User: The target is a DUF3347 domain-containing protein from Flavihumibacter.

Target sequence: MAGFSILSVQAQENRNQVLSAYYQLKDALVQGDVKKVAAQAAGFIKEVKQSDLKEINPFKDALLKNAAGMEAGADINGQRKEFAVLSTTMLAFARAAKLDQQAIYVDYCPMKKTYWLSAEKAIKNPYYGATMLSCGSITDTLQ

Starting nanobody: QVQLVESGGGLVQPGRSLRLSCAASGYTFSDGYEAWYRQAPGKQRELVASIQYGDYIIYADSVKGRFTISRDNGKNTVYLQMNSLKPEDTAVYYCNVGANKYWGQGTQVTVSS

Folding the sequences together gives this model.
């Protein structure tokens, strides 16, 4: 079924800005850099507040709360705990807003028993970073 | 073939309580994301409560202190205890399982004098 939806290029870019900020935050956690995670969390908060997507409304307060916890976090373990909650909220948002103009890989960490999202098939675990970088598997793909 | 069975809705007077249940079959809860959403006529669907990884719970401001979300992973069931109901709580309530992967058909809650 070929559905023709008139979406402006600008509207599609706005759909992806929160997701792009999420990926930068994920990558900072892979690096295990507390200061970089805090900086990327601030950037993520900015994108969530600026988003004009209606689909973000049920998720906005939750995204902001957990990201604020990451921004203020004193250590990587606390930041990673907040990210686990943020990631399941992001998955719910990504499905509701159909953010999958490009593939979104839903990765599962069996050690943490929770998820993260990735733009890439390669497993780079944000909950363990270099300690267990390739721990996890893709459990779903949004396309 | 995942199925969600919502129950516990109905018509009640203001100040009364209801307990919503949503039982899943064909899907096993895995300490992920389960939630209740609601949609009143002419309004957007809104999050009421979610219970997430590590039993992390989020409530909408409008229901804090009145509603309680919980789950029993052994029964694949998520609950919403709704106390001190107000006319503004009138809506179709939707169960959400697996971080918006599966949605129930909704159960009507009507609070009227």
């Amino acid at each position: 079924m070929a559905g023709f939806s008139i979406l402006s290029v600008q509207a599609q870019e706005n759909r992806n800005q929160v997701l792009s900020a999420y990926y930068q935050l994920k990558d900072a956690l892979v690096q295990g850099d507390v200061k970089k995670v805090a900086a990327q969390a601030a950037g993520f908060i900015k994108e969530v507040k600026q988003s004009d997507l209606k689909e973000i409304n049920p998720f906005k307060d939750a995204l902001l709360k957990n990201a604020a916890g990451m921004e203020a976090g004193a250590d990587i373990n606390g930041q990673r705990k907040e990210f686990a909650v943020l990631s399941t909220t992001m998955l719910a948002f990504a499905r509701a807003a159909k953010l999958d103009q490009q593939a979104i890989y839903v990765d599962y960490c069996p050690m943490k028993k929770t998820y993260w999202l990735s733009a890439e098939k390669a497993i780079k675990n944000p909950y363990y970073g270099a300690t267990m970088l390739s721990c996890g598997s893709i459990t779903d793909t949004l396309q | 073939q995942v199925q969600l069975v919502e129950s516990g809705g109905g018509l009640v007077q203001p100040g009364r309580s209801l307990r919503l249940s949503c039982a899943a079959s064909g899907y096993t809860f895995s300490d992920g994301y389960e939630a209740w959403y609601r949609q009143a006529p002419g309004k957007q669907r809104e999050l009421v409560a979610s219970i997430q990884y590590g039993d992390y719970i989020i409530y909408a401001d409008s229901v804090k202190g009145r509603f309680t979300i919980s789950r029993d992973n052994g029964k694949n069931t998520v609950y919403l205890q709704m106390n001190s109901l107000k006319p503004e709580d009138t809506a179709v309530y939707y169960c959400n399982v697996g971080a918006n992967k599966y949605w129930g058909q909704g159960t009507q809650v009507t609070v009227s004098s």

Advisor: Every structure and binding effect discussed here is computed, not measured.

User: Numbering each chain sequentially, what does p.Asn100Ser do in the binder's CDR3?

Advisor: Asn100 has no assignable contacts, because the starting nanobody cannot be placed reliably on the target. Predicted binding is essentially unchanged. Placement remains uncertain with serine, another small polar residue, and the parent sequence stays.

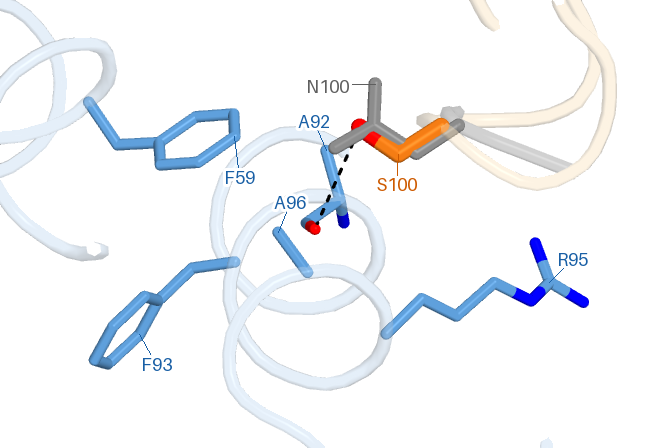
The p.Asn100Ser site, with the old side chain gray, the new one orange, and target residues including Phe59 and Arg95 blue. Here and below, any dashes link polar atoms that lie close in one sampled model; the text goes by what most predictions agree on, which may be fewer bonds.

User: What about p.Asn100Tyr?

Advisor: From the same unplaced Asn100, this mutation gives a large predicted gain and enters the parent sequence. Tyr100 rests against the target's helical residues Phe59, Ala92, Arg95 and Ala96. Its broad ring probably covers a largely nonpolar patch that asparagine and serine cannot.

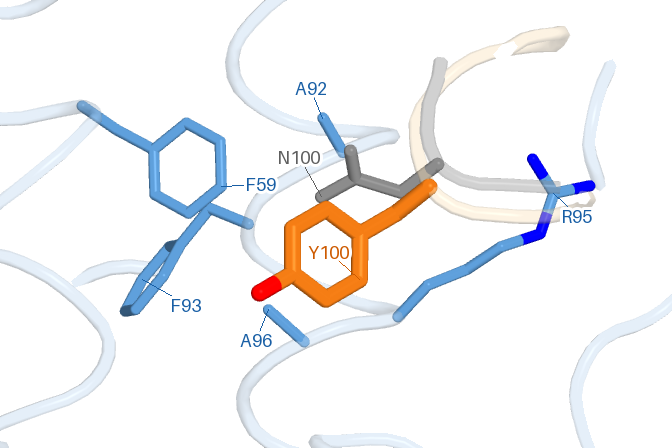
The p.Asn100Tyr site with target Phe59, Ala92, Arg95 and Ala96.

User: How does p.Tyr53Leu fare in CDR2?

Advisor: Tyr53 touches target Ala84, Val85 and Thr114 and hydrogen-bonds to the target backbone at Lys112. The variant underperforms badly in silico. Leu53 keeps only Thr114, and binder Tyr33 loses target Phe59, although binder Gln52 gains a hydrogen bond to target Thr88. Losing tyrosine's reach and hydroxyl seems costly in this version of the loop.

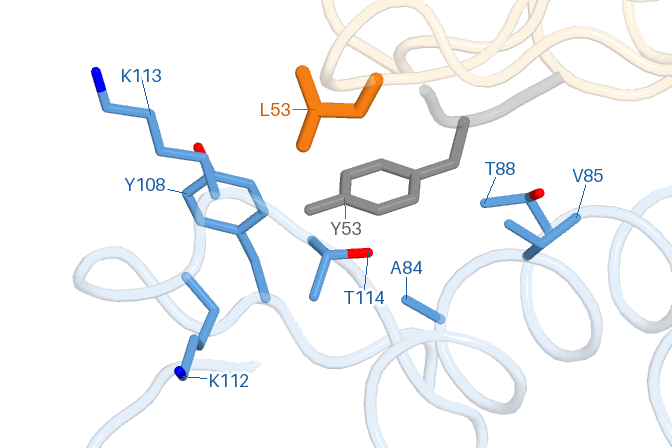
The p.Tyr53Leu site with target Ala84, Val85, Lys112 and Thr114.

User: And p.Gln52Phe, next door?

Advisor: Gln52 hydrogen-bonds to target Thr89. The mutation is predicted to impair binding severely. Phe52 meets target Ala62, Val85 and Thr89, but that hydrogen bond disappears, as does one between binder Ser30 and target Tyr115. With these neighbors, the added packing may not repay the lost polar contacts.

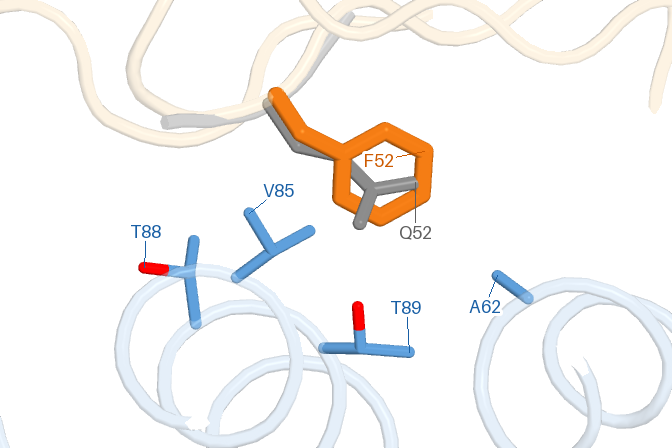
The p.Gln52Phe site with target Ala62, Val85 and Thr89.

User: What happens with p.Lys101Ser in CDR3?

Advisor: Lys101 forms a salt bridge with target Asp140 and lies against target Arg95, despite their like charges. The predicted loss is large, and the binder can no longer be positioned with confidence. The salt bridge and packing likely outweigh any repulsion.

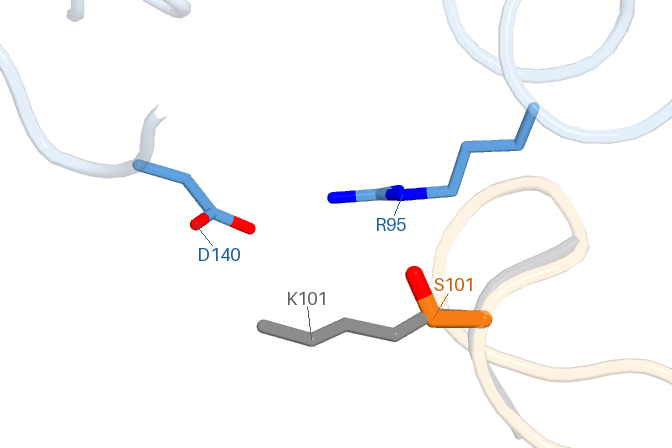
The p.Lys101Ser variant laid onto the parent's pose, with target Arg95 and Asp140.

User: What does p.Tyr100Phe change?

Advisor: Tyr100 covers target Phe59, Ala92, Arg95 and Ala96. Without its hydroxyl, the variant is a poorer predicted binder, so tyrosine stays. Phe100 touches the same residues, leaving the difference unexplained by the contacts.

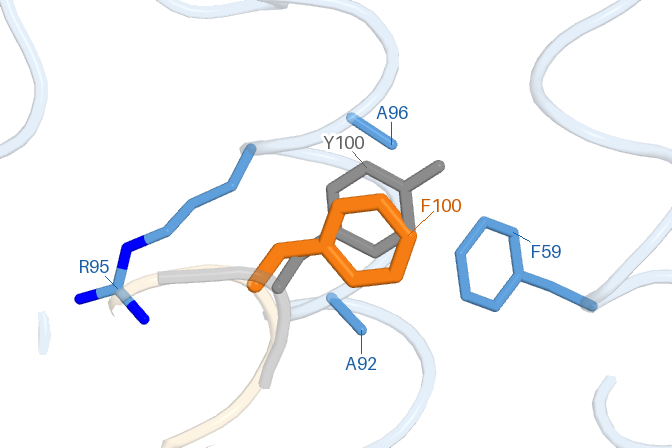
The p.Tyr100Phe site with target Phe59, Ala92, Arg95 and Ala96.

User: How about p.Tyr56Ser in CDR2?

Advisor: Tyr56 leans on target Lys65 and Val85. This variant outperforms the parent sequence in silico and replaces it. Ser56 retains only Val85, while binder Tyr33 picks up target Thr88. A smaller side chain here may let the neighboring loops settle more comfortably.

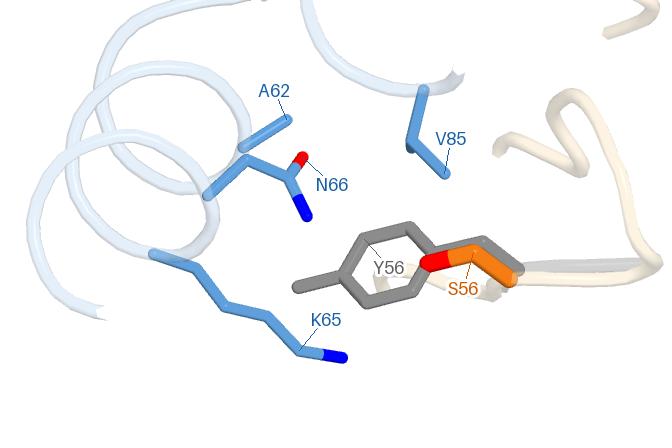
The p.Tyr56Ser site with target Lys65 and Val85.

User: What if p.Gln52Phe, p.Tyr53Leu and p.Gly54Asp come together?

Advisor: In the current parent sequence, Gln52 touches target Val85. Tyr53 contacts target Ala84, Val85 and Thr114 and hydrogen-bonds to the Lys112 backbone, while binder Gly54 has no consistent partner. The combination is predicted to improve binding, and all three mutations carry forward.

Phe52 now sits against target Ala62 and Thr89, and Leu53 against target Ala84 and Val85. Asp54 forms a salt bridge with target Lys65 and also touches Val85. Binder Tyr33, Tyr37 and Ile58 lose contact with target Thr88, Pro58 and Ala62, respectively.

Separately, p.Gln52Phe and p.Tyr53Leu give large predicted losses, so context evidently matters. The salt bridge may contribute, but no variant isolates it, and the binder now also carries Ser56.

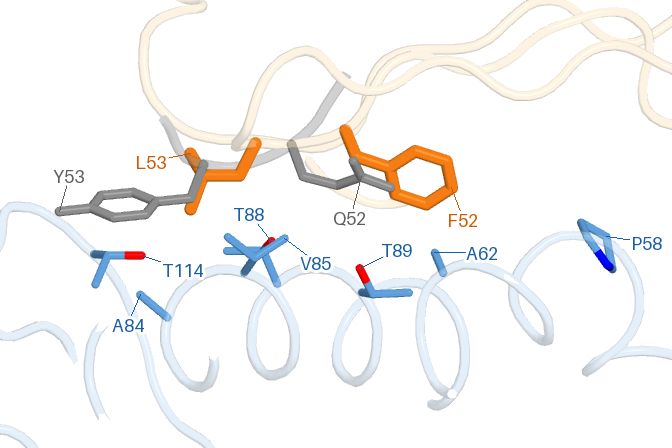
The p.Gln52Phe and p.Tyr53Leu sites with target Ala62, Ala84, Val85 and Thr89.

User: Back in CDR3, what does p.Ala99Leu do?

Advisor: Ala99 nestles against target Leu91 and Ala92, and its backbone hydrogen-bonds to target Arg95. Leucine is expected to hurt greatly. No dependable binding arrangement emerges, suggesting that a space suited to a methyl group cannot take this bulk.

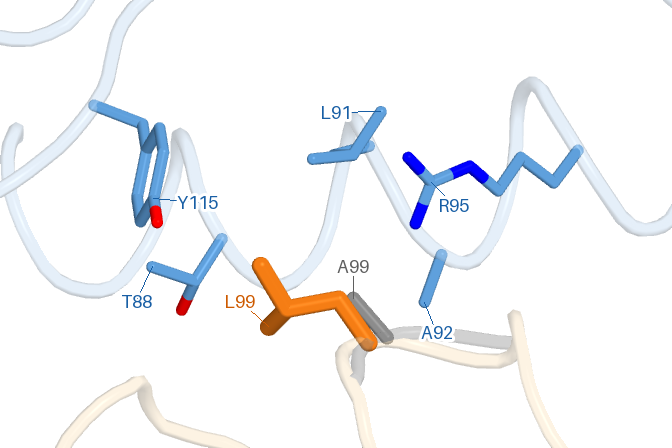
The p.Ala99Leu site with target Leu91, Ala92 and Arg95.

User: And p.Ala99Val?

Advisor: Ala99 starts with the same target partners, Leu91, Ala92 and Arg95. Valine also brings a large predicted loss. It keeps those contacts and adds target Thr88, but the binder shifts. Its Tyr33 trades target Phe59 and Ala92 for Thr88, its Leu47 leaves target Pro58, and its Phe52 gains target Val85 and Thr88. Even modest extra bulk seems to push the nanobody out of position.

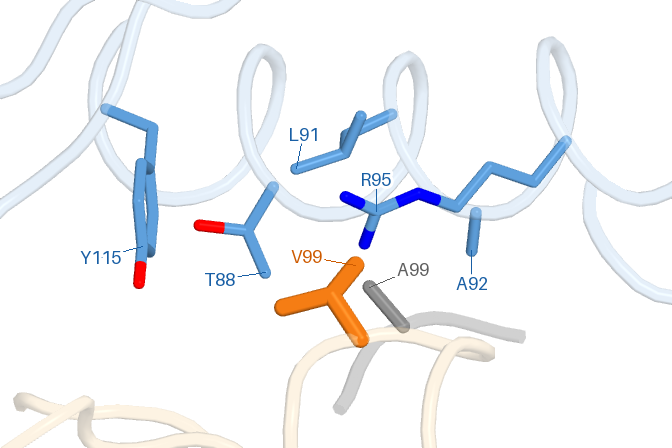
The p.Ala99Val site with target Thr88, Leu91, Ala92 and Arg95.

User: What comes of p.Phe52Glu?

Advisor: Phe52 lies against target Ala62 and Thr89. The variant is a far poorer predicted binder, with no reliable placement. Burying a carboxylate against these uncharged residues would probably strip away its water without supplying a countercharge.

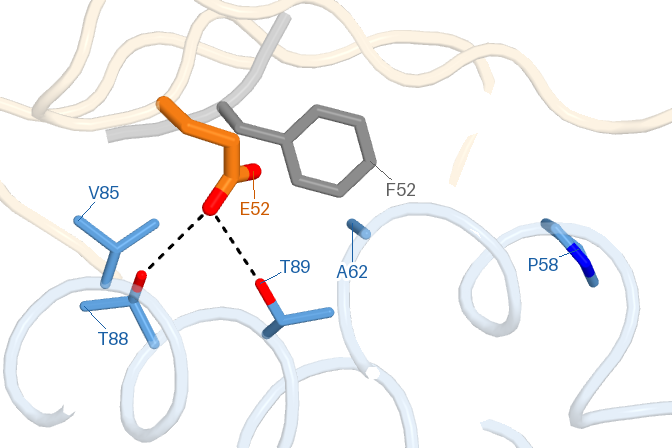
The p.Phe52Glu site with target Ala62, Val85 and Thr89.

User: How does p.Lys101Ser behave in the current parent sequence?

Advisor: Lys101 still pairs with target Asp140 and touches target Arg95. Once more, serine is predicted to impair binding severely. The binder's position becomes uncertain, so the remodelled CDR2 apparently cannot compensate for the missing lysine.

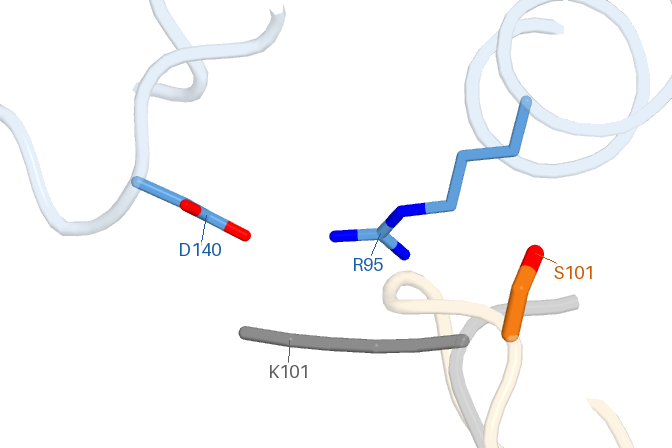
The p.Lys101Ser variant laid onto the current parent's pose, with target Arg95 and Asp140.

User: What about p.Phe52Thr?

Advisor: The Phe52 ring contacts target Ala62 and Thr89. With threonine, the variant underperforms in silico. Thr52 only grazes target Ala62, Val85 and Thr89, and binder Asp54 comes near the like charge of target Glu82. Looser packing and some repulsion could both contribute.

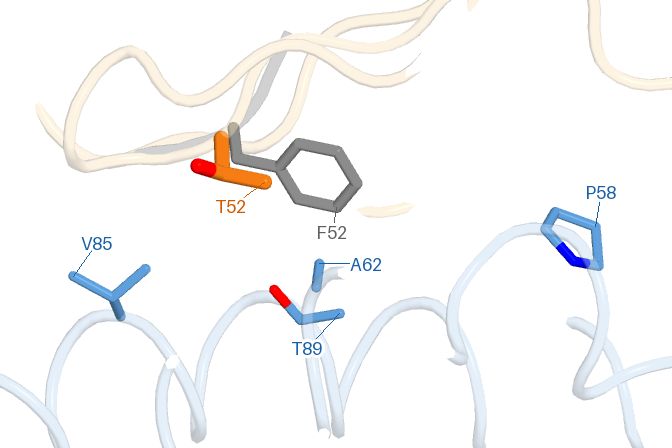
The p.Phe52Thr site with target Ala62, Val85 and Thr89.

User: What is the effect of p.Lys101Thr?

Advisor: This removes the lysine that engages target Asp140 and Arg95, and a large predicted loss follows. As with serine, the complex cannot be modelled confidently. Threonine likewise lacks the length and positive charge that this position appears to need.

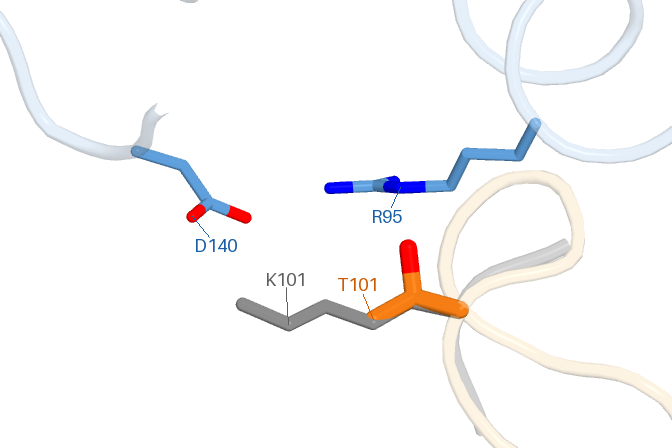
The p.Lys101Thr variant laid onto the parent's pose, with target Arg95 and Asp140.

User: How does p.Tyr100Leu fare?

Advisor: Tyr100 spans target Phe59, Ala92, Arg95 and Ala96. The mutation is expected to hurt binding greatly. Leu100 reaches the same residues, so the contacts alone do not explain it. A flat aromatic ring may fit this surface better than a branched chain.

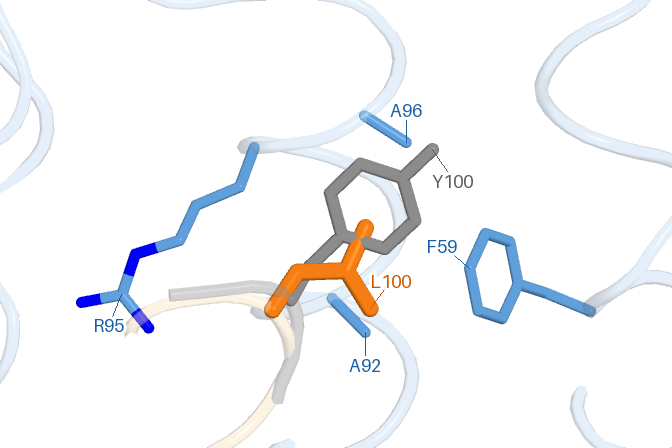
The p.Tyr100Leu site with target Phe59, Ala92, Arg95 and Ala96.

User: Which design comes out best overall?

Advisor: The one carrying p.Gln52Phe, p.Tyr53Leu, p.Gly54Asp, p.Tyr56Ser and p.Asn100Tyr. It is a far better predicted binder than the start, with a confidently modelled interface.

Final sequence: QVQLVESGGGLVQPGRSLRLSCAASGYTFSDGYEAWYRQAPGKQRELVASIFLDDSIIYADSVKGRFTISRDNGKNTVYLQMNSLKPEDTAVYYCNVGAYKYWGQGTQVTVSS

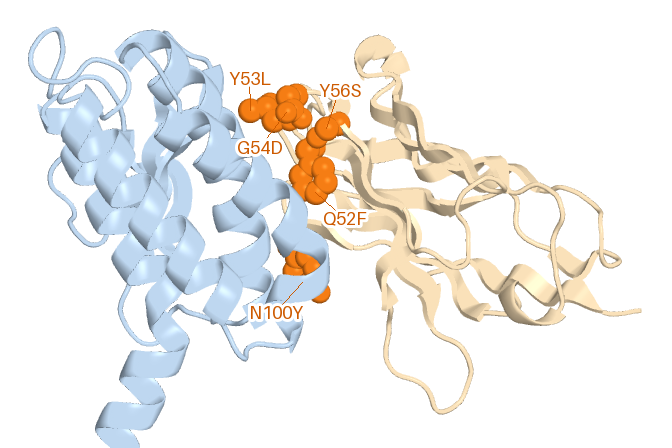
The whole final complex, with the target pale blue, the binder pale orange, and side chains that differ from the start as orange spheres.

User: So what does this target want from a binder?

Advisor: In CDR3, the predictions favor a tiny side chain at 99 against target Leu91 and Ala92, tyrosine at 100 over the patch around target Phe59, and a long, positive residue at 101 reaching target Asp140. The backbones of binder Gly98 and Ala99 hydrogen-bond to target Arg95.

In CDR2, they favor small Ser56 and, as a set, hydrophobic Phe52 and Leu53 against the target's helices with acidic Asp54 beside target Lys65. Further contacts, untested by mutation, join binder Asp31 to target Tyr115, binder Tyr33 to target Phe59 and Ala92, and binder Leu47 to target Pro58.

They disfavor extra bulk at 99, small polar residues or leucine at 100 (and, less strongly, phenylalanine), short neutral residues at 101, and glutamate or threonine in place of Phe52. Phe52 and Leu53 are also each disfavored alone in the original CDR2, so that loop is best judged as a whole.